# Shaping a nanobody against a viral translation initiation factor

The target, translation initiation factor 1 from unclassified Klosneuvirinae (possibly one domain of it): MTSQNIDQCEIHIKIKKRTGNTYLTYVENLDKIELSKGENVNEFLKKITKFFKKSFMCGAFIEENEKGSKIIVMNGDHRQKLKELLIDKKIVQENQIKIHGF

The starting nanobody: QVQLQESGGGTVQPGGSLKLSCSAAPEIASRLSRMGWFRQAPGQEREFVAGIYLFIGVSYYADSVKGRFTISRDNAMNAVYLQMNSVKAEDTAVYYCAARGPSNNNTYYNDYNYWGQGTQVTVSS

Modelled complex:
């Protein structure tokens, strides 16, 4: 269990204020996680976004940044509960997730 | 000893149905997040058939089986099933159950790293 270079995929969960005193949760780098054979990133993002919408009863959608990276955007501040869900559902490991405030 | 155990293989007529099962041994079950099915016909490379994320229920299928095969999981999240409907001659193969843990940010793990010994499915023409 070694190698300092293998911890390069970090999931970042951030919030931004939107108009109307509400927040958006931004989930970055889910398009960069290790996928298994037979999976593809666009299907994975679509399906996990649908899972997030059901789990948090919120609106959610996928954005693409200027570098072509895909970001999931969720209505509301779901930072802590989303971290818990990703770990509890064994999608990724805890050391891969970073939560950010403002 | 046996970490993944397949069952349900056999002979089926074209257009028929067959259900495969795979259970994970208790010693590995807590490490798993994904399970799936691969198949290999003689002289061919092993190919992906279907996979599922055990704890969120998201599933994937090879194009060749979409609409005909369904992967599902048991309530304890340590077994999966492959319901094969409308089978065709080209579905004849040894079917392997495979499993793996959560995604990680290192590359020294193999993709699917637990494998069963395989079960033969034969579609008689």
């Amino acid at each position: 269990m070694t190698s300092q270079n293998i911890d390069q995929c970090e999931i970042h969960i951030k919030i931004k204020k939107r108009t109307g005193n509400t927040y958006l949760t931004y989930v970055e780098n889910l398009d960069k996680i290790e996928l298994s054979k037979g999976e593809n990133v666009n299907e994975f993002l679509k399906k996990i976004t649908k899972f997030f919408k059901k789990s948090f009863m919120c609106g959610a959608f996928i954005e693409e940044n200027e570098k072509g990276s895909k970001i999931i955007v969720m209505n509301g501040d779901h930072r802590q509960k989303l971290k818990e869900l990703l770990i509890d559902k064994k999608i990724v490991q805890e050391n891969q997730i970073k939560i950010h405030g403002f | 000893q046996v970490q993944l155990q397949e069952s349900g293989g056999g002979t089926v007529q074209p257009g028929g149905s067959l259900k495969l099962s795979c259970s994970a041994a208790p010693e590995i079950a807590s490490r798993l997040s994904r399970m799936g099915w691969f198949r290999q016909a003689p002289g061919q490379e092993r190919e992906f058939v279907a996979g599922i994320y055990l704890f969120i229920g998201v599933s994937y299928y090879a194009d060749s089986v979409k609409g005909r095969f369904t992967i599902s999981r048991d309530n304890a999240m340590n077994a999966v099933y492959l319901q094969m409907n409308s089978v065709k001659a080209e579905d004849t193969a040894v079917y392997y159950c495979a499993a793996r843990g959560p995604s990680n940010n290192n590359t020294y793990y193999n993709d699917y790293n637990y494998w069963g010994q395989g079960t033969q499915v034969t579609v008689s023409s």

At the site, the target's loop from L35 to N40 lies alongside helical E34, F44, K47 and F51 and a second loop carrying K90, I91 and V92. The binder's CDR2 covers the greasy F44, F51 and I91, while CDR1 and CDR3 make polar contacts around target E34, S36 and K90. Numbering runs sequentially along each chain, not by an antibody scheme.

Every structure and outcome here is computed, and nothing has been measured. Each round modifies the incumbent, the best design so far.

## 1. Positions 55 and 106

F55->W with N106->L is far inferior by the score. In CDR2, W55 keeps target K89 but lets go of K90. In CDR3, N106 has no stable partner, whereas L106 reaches target C9, I11, I33 and Q96. Meanwhile, binder S33 and D111 lose hydrogen bonds, so the new hydrophobic contacts may come at the expense of existing anchors.

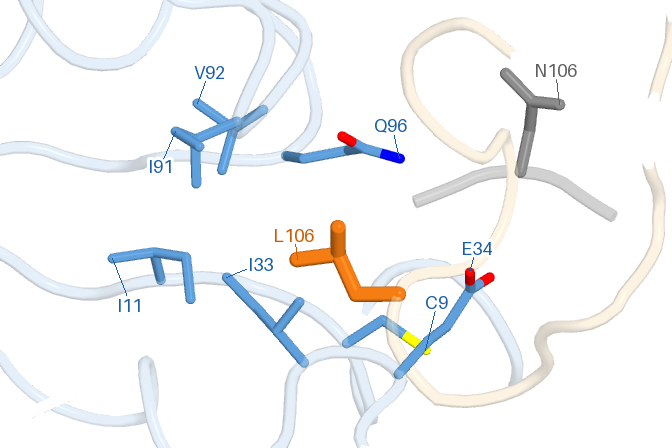
N106->L near target C9, I11, I33 and Q96, with the old binder overlaid on the new pose, the old side chain gray, the new one orange and target residues blue. Throughout, dashed lines are the polar contacts of just the one model drawn; the text goes by what most predictions agree on, which may be fewer bonds.

## 2. Position 55

Alone, F55->W is also far inferior. Phenylalanine rests against target K89 and K90, while the larger indole trades K90 for I48, F51 and I91. The binder moves, and its framework residues F38 and F48 lose contacts with target K37 and G38. The extra bulk seems to fit only by displacing the rest of the interface.

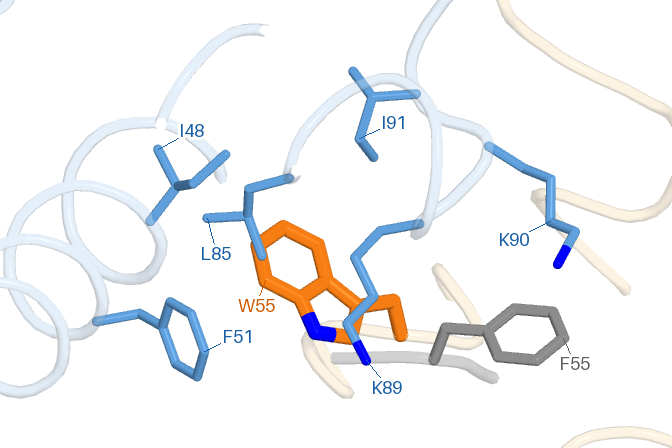
F55->W among target I48, F51, K89, K90 and I91.

## 3. Positions 105 and 106

The score rates N105->R with N106->L inferior. Binder N105 touches target I6, D7 and C9 and hydrogen-bonds to the C9 backbone. Arginine keeps only a contact with C9, and L106 merely grazes target Q8. The lost bond may matter, but the substitutions cannot be judged separately.

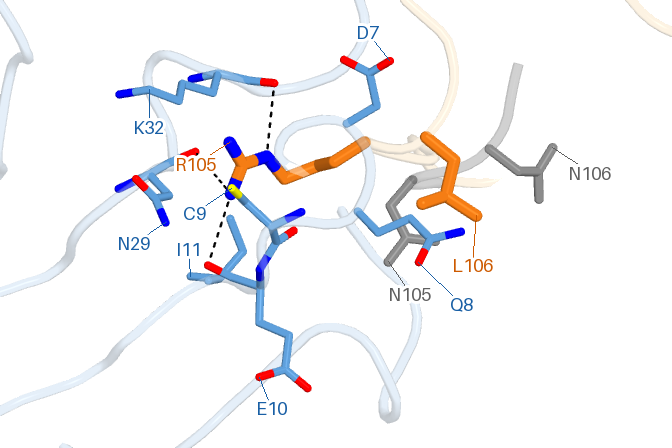
N105->R and N106->L near target D7, Q8 and C9.

## 4. Position 103

S103->Q proves inferior to the incumbent. This CDR3 serine hydrogen-bonds to the target's E34 backbone, and its main chain pairs with I91. Glutamine keeps the E34 bond and reaches target C9, I33 and Q96, but the I91 pairing goes. Binder P102 and N104 also lose contacts, suggesting that the loop is disturbed.

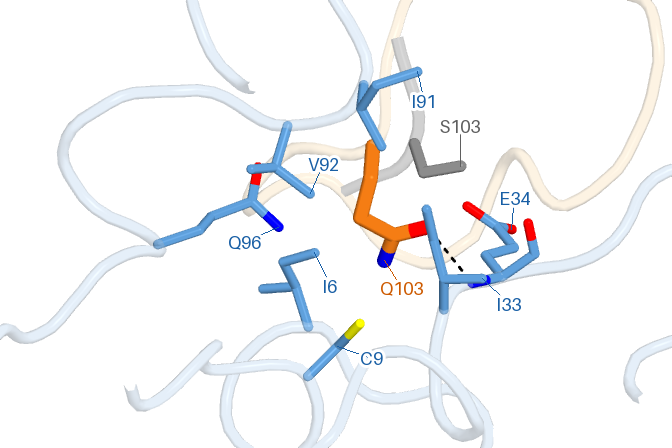
S103->Q near target C9, I33, E34 and Q96.

## 5. Positions 103 and 104

Together, S103->G and N104->Y are inferior by the score. Glycine keeps the main-chain bond to target I91 but has no hydroxyl to offer E34. Tyrosine gives up the backbone bond from position 104 to E34 and reaches target C9, E10, I11, N29 and I33. The binder resettles, breaking the salt bridge from its R34 to target E39.

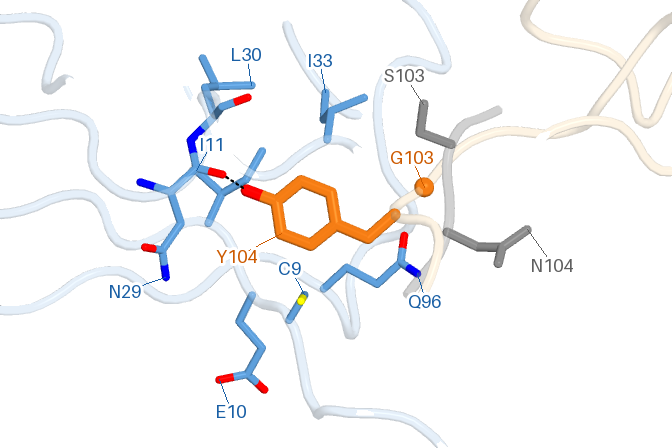
S103->G and N104->Y near target C9, I11, N29 and I33.

## 6. Positions 30 and 107

S30->D with T107->L is about level by the score, so the incumbent stays. CDR1 position 30 bonds to target K90 through its backbone, which aspartate supplies just as serine does. Neither threonine nor leucine at 107 has a lasting target contact.

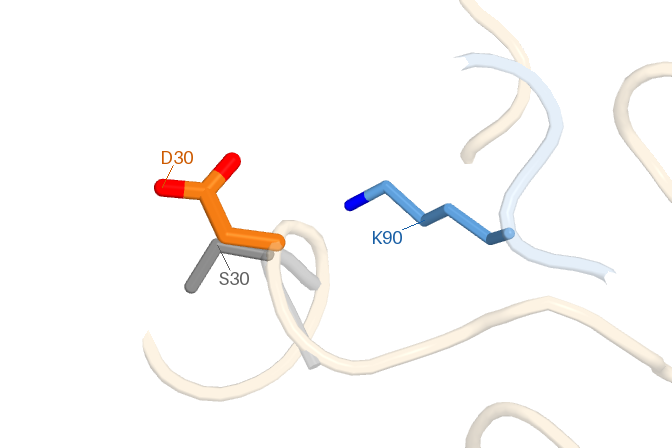
S30->D beside target K90.

## 7. Positions 32 and 111

The pair L32->W and D111->R is far inferior. Binder L32 only brushes target K90, but D111 hydrogen-bonds to target S36 and the K37 backbone. Neither replacement finds a stable partner, and the binder changes position. Reversing the charge beside a lysine is a plausible cause, though tryptophan may contribute.

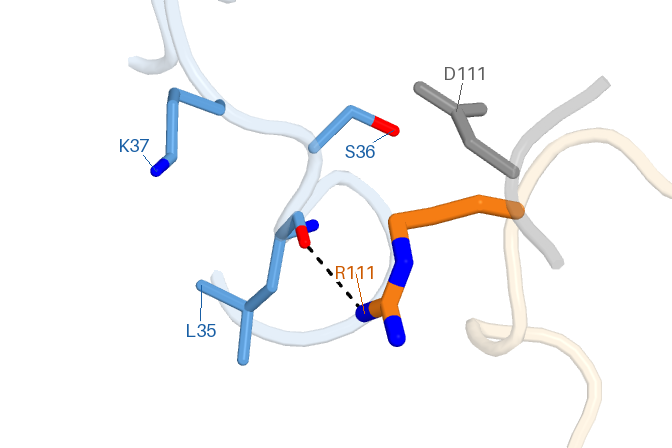
D111->R beside target L35, S36 and K37.

## 8. Position 103

By the score, S103->M is inferior. Methionine lies against target I33 and V92 and preserves the main-chain bond to I91. However, binder positions 103 and 104 both lose their bonds to target E34, and the added hydrophobic contact apparently does not compensate here.

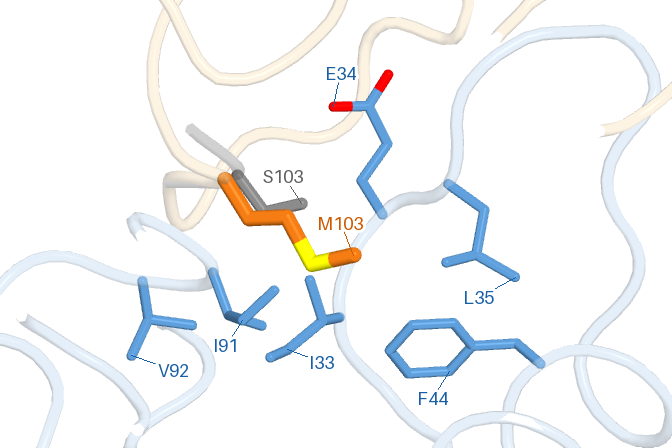
S103->M near target I33, E34, I91 and V92.

## 9. Positions 102 and 103

Combining P102->Q with S103->I gives a far inferior design. Proline contacts target K90 and V92, but glutamine keeps only K90. Isoleucine loses serine's bonds and just skims target Q93, while binder R100 loses its salt bridge to E34. Removing a rigid proline and adding a branched neighbour may reshape CDR3.

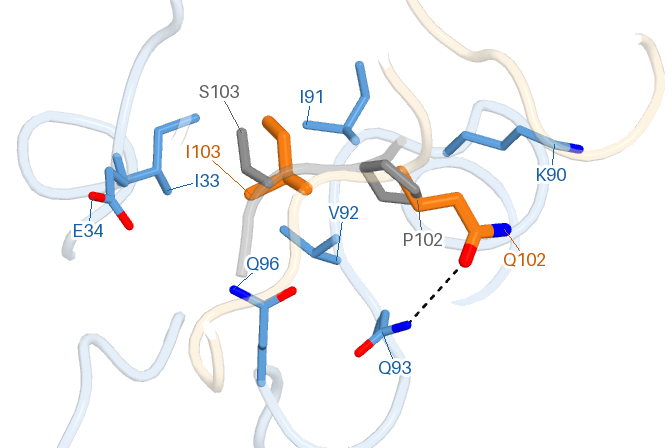
P102->Q and S103->I near target E34, K90, V92 and Q93.

## 10. Positions 34 and 55

R34->Y with F55->P is far inferior by the score. Binder R34 normally bonds to the target's E34 backbone and pairs with E39, while F55 leans on K89 and K90. The variant, lacking both that charge and that aromatic ring, cannot be placed reliably on the target, so its contacts offer no explanation.

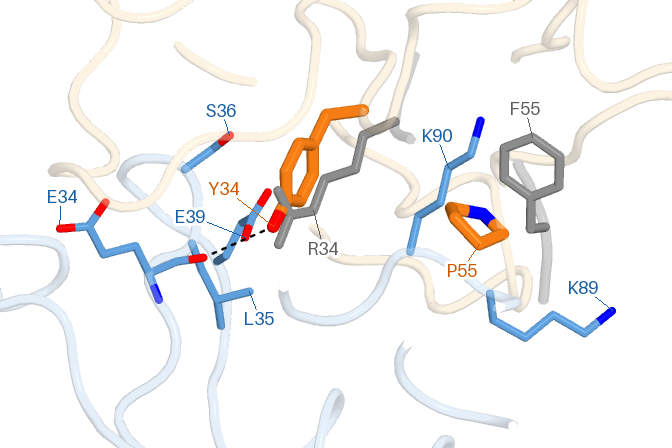
R34->Y and F55->P with target E34, E39, K89 and K90.

## 11. Positions 53 and 104

Y53->F with N104->T is superior by the score and becomes the incumbent. In CDR2, F53 loses tyrosine's hydrogen bond to target E39 but still sits against E39, F44 and I91. T104 keeps the backbone bond to target E34. A plain ring may suit this largely hydrophobic spot, but the contacts show no clear gain, and neither substitution can claim the credit alone.

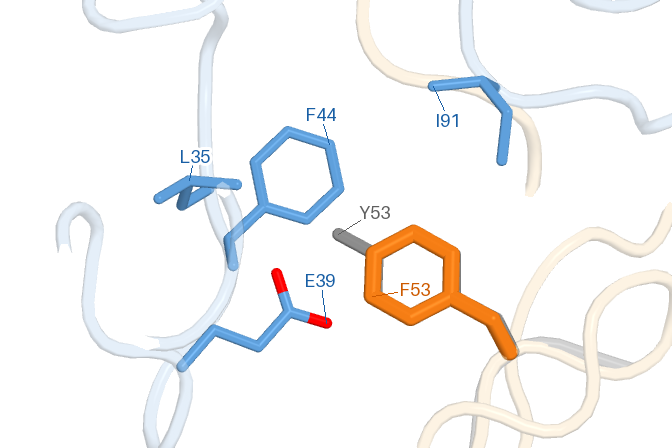
Y53->F among target L35, E39, F44 and I91.

## 12. Position 100

R100->K is superior to the incumbent and is carried forward. In CDR3, arginine forms a salt bridge with target E34 and a hydrogen bond with S36, whereas lysine bonds to the E34 backbone. Binder R34 now engages both the backbone and the carboxylate of E34, and framework F48 moves from target K37 and G38 to E39. The slimmer cation may let the charged groups arrange themselves more favorably.

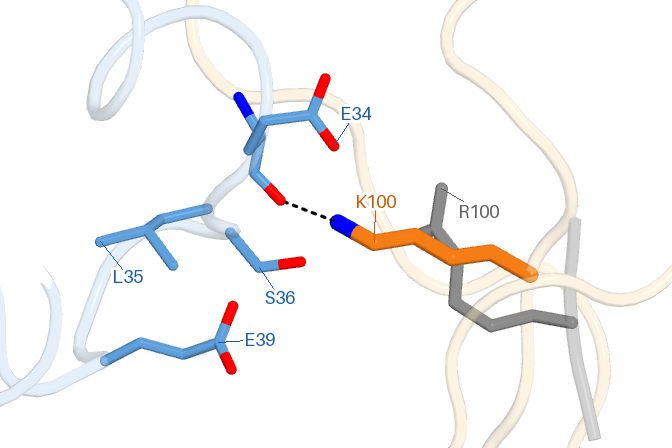
R100->K near target E34, L35, S36 and E39.

## 13. Positions 103 and 109

The score finds S103->K with Y109->E far inferior. In the current incumbent, S103 bonds to the target's I33 backbone, and Y109 lies along target K32 with their main chains paired. Both charged replacements lose these contacts and only graze the target around Q96. Binder R34 also releases E34.

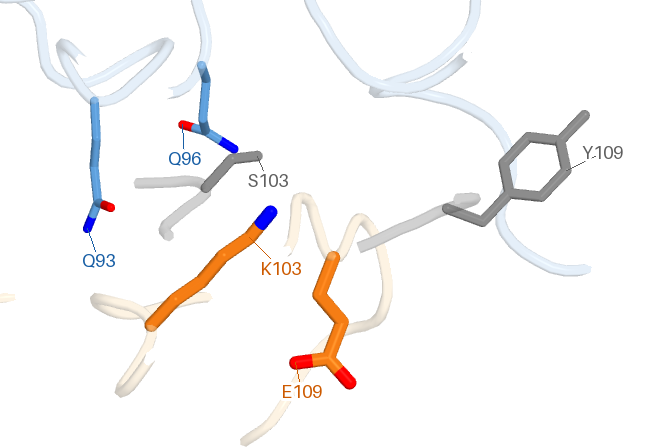
S103->K and Y109->E near target Q93 and Q96, with the old binder overlaid on the new pose.

## 14. Position 106

On its own, N106->L is far inferior. The previously unengaged position now meets target C9, E10, I11 and K32. However, binder R34 loses its salt bridge to E39, and S103 its bond to the I33 backbone. Leucine at this position may alter how CDR3 sits, whether or not it finds a partner.

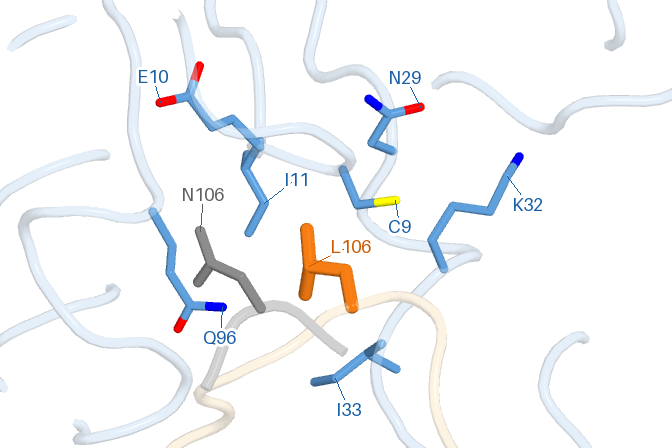
N106->L near target C9, E10, I11 and K32, with the old binder overlaid on the new pose.

## 15. Positions 55 and 60

F55->N with Y60->F turns out far inferior. Asparagine bonds to the target's K89 backbone but leaves K90. In CDR2, F60 retains target E39, E43 and F44, yet loses L35 and tyrosine's hydrogen bond to E39. The binder slides, pulling its V58 off target I48 and F51. Either substitution could be responsible.

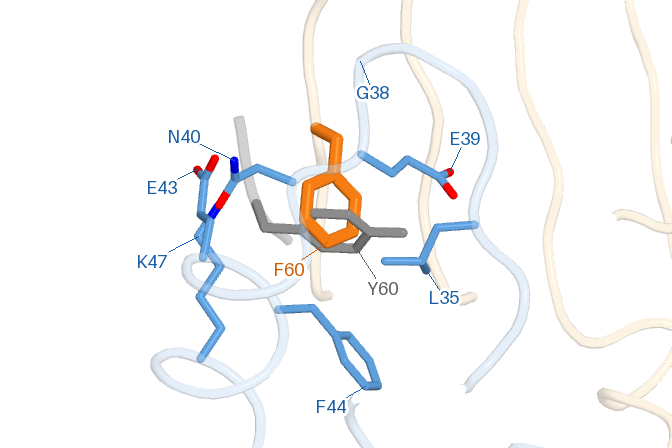
Y60->F near target L35, E39, E43 and F44.

## 16. Positions 55 and 106

Applied to the current incumbent, F55->W with N106->L is again far inferior by the score. This time W55 keeps both target K89 and K90, and L106 reaches C9, E10, I11 and I33. Binder R34 nevertheless loses its salt bridge to E34, and Y60 leaves target L35. Preserving local contacts evidently does not protect those farther away.

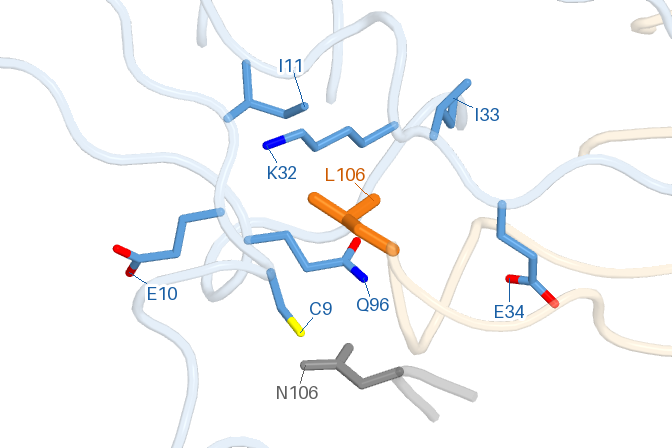
N106->L near target C9, E10, I11 and I33, with the old binder overlaid on the new pose.

## 17. Position 58

V58->I yields a far inferior design. This CDR2 valine nestles against target K47, I48 and F51, while isoleucine loses F51. Binder Y60, K66 and Y112 also shed contacts. So large an effect from one added carbon suggests a tight fit against the helix.

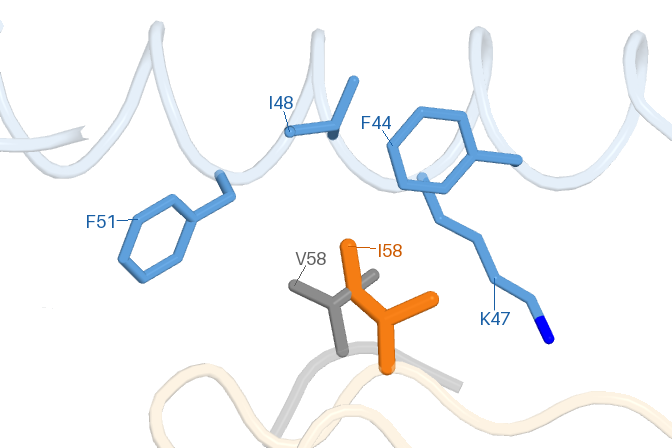
V58->I beside target F44, K47, I48 and F51.

## 18. Position 60

With Y60->R, the design is far inferior by the score. Arginine hydrogen-bonds to target S36 and touches G38 and E39, but abandons L35, E43 and F44 as the binder repositions. A positive charge might seem to suit the nearby glutamates, yet it apparently cannot replace the ring's broad contact.

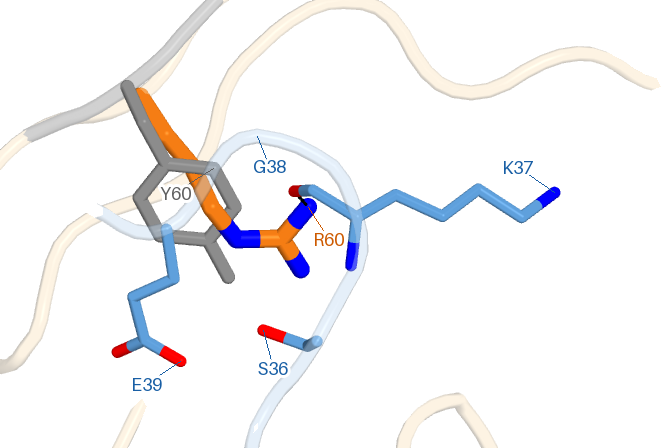
Y60->R near target S36, G38 and E39, with the old binder overlaid on the new pose.

## 19. Position 103

S103->L roughly ties with the incumbent and is not adopted. Leucine exchanges serine's bond to the target's I33 backbone for a nonpolar contact with I33. Binder K100 gains a bond to S36, while R34 loses its bridge to E39. Serine is therefore not indispensable, and what fits here may depend on the surrounding loop.

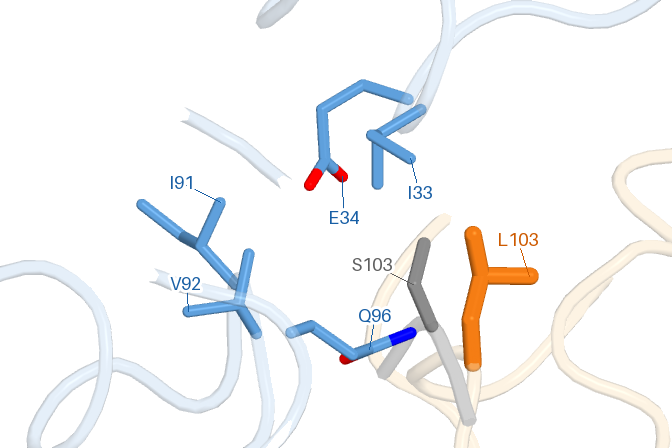
S103->L near target I33, E34, I91 and V92.

## The final design

The best design comes from round 12 and carries Y53->F, N104->T and R100->K. It is superior to the start by the score, and its interface is predicted with confidence.

Its sequence: QVQLQESGGGTVQPGGSLKLSCSAAPEIASRLSRMGWFRQAPGQEREFVAGIFLFIGVSYYADSVKGRFTISRDNAMNAVYLQMNSVKAEDTAVYYCAAKGPSTNNTYYNDYNYWGQGTQVTVSS

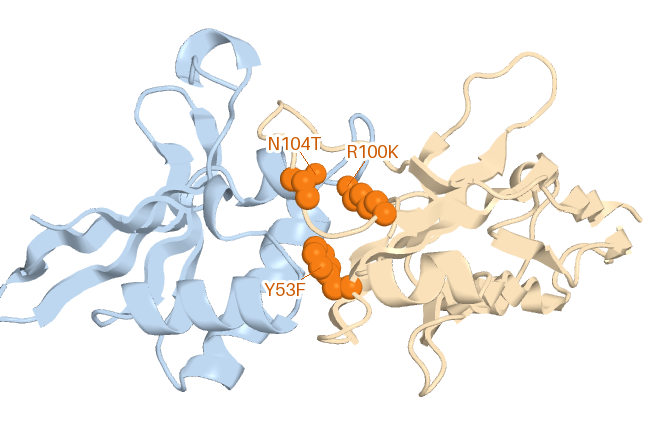
The final complex, with the target pale blue, the binder pale orange and the side chains changed from the start as orange spheres.

## What this target wants

The predictions favor a closely fitted, largely hydrophobic CDR2. Binder F53 covers target F44 and I91, F55 lies against K89 and K90, and I56 and V58 meet F51. Y60 offers a ring to target L35 and F44 and a hydrogen bond to E39.

Around target E34 and E39, they favor positive charge, with arginine at binder position 34 and lysine rather than arginine at 100. CDR3 adds P102 against target K90 and V92, Y109 along K32, and a backbone bond from T104 to Q96. At binder position 103, serine is unbeaten, though leucine matches it in the final background.

The substitutions to avoid on their own are tryptophan at 55, isoleucine at 58, arginine at 60 and leucine at 106, along with glutamine or methionine at 103 in the starting background. Reaching new surface near target C9 and I11 brings no predicted benefit in these rounds. The predictions instead favor preserving the CDR2 fit and the polar network around target E34.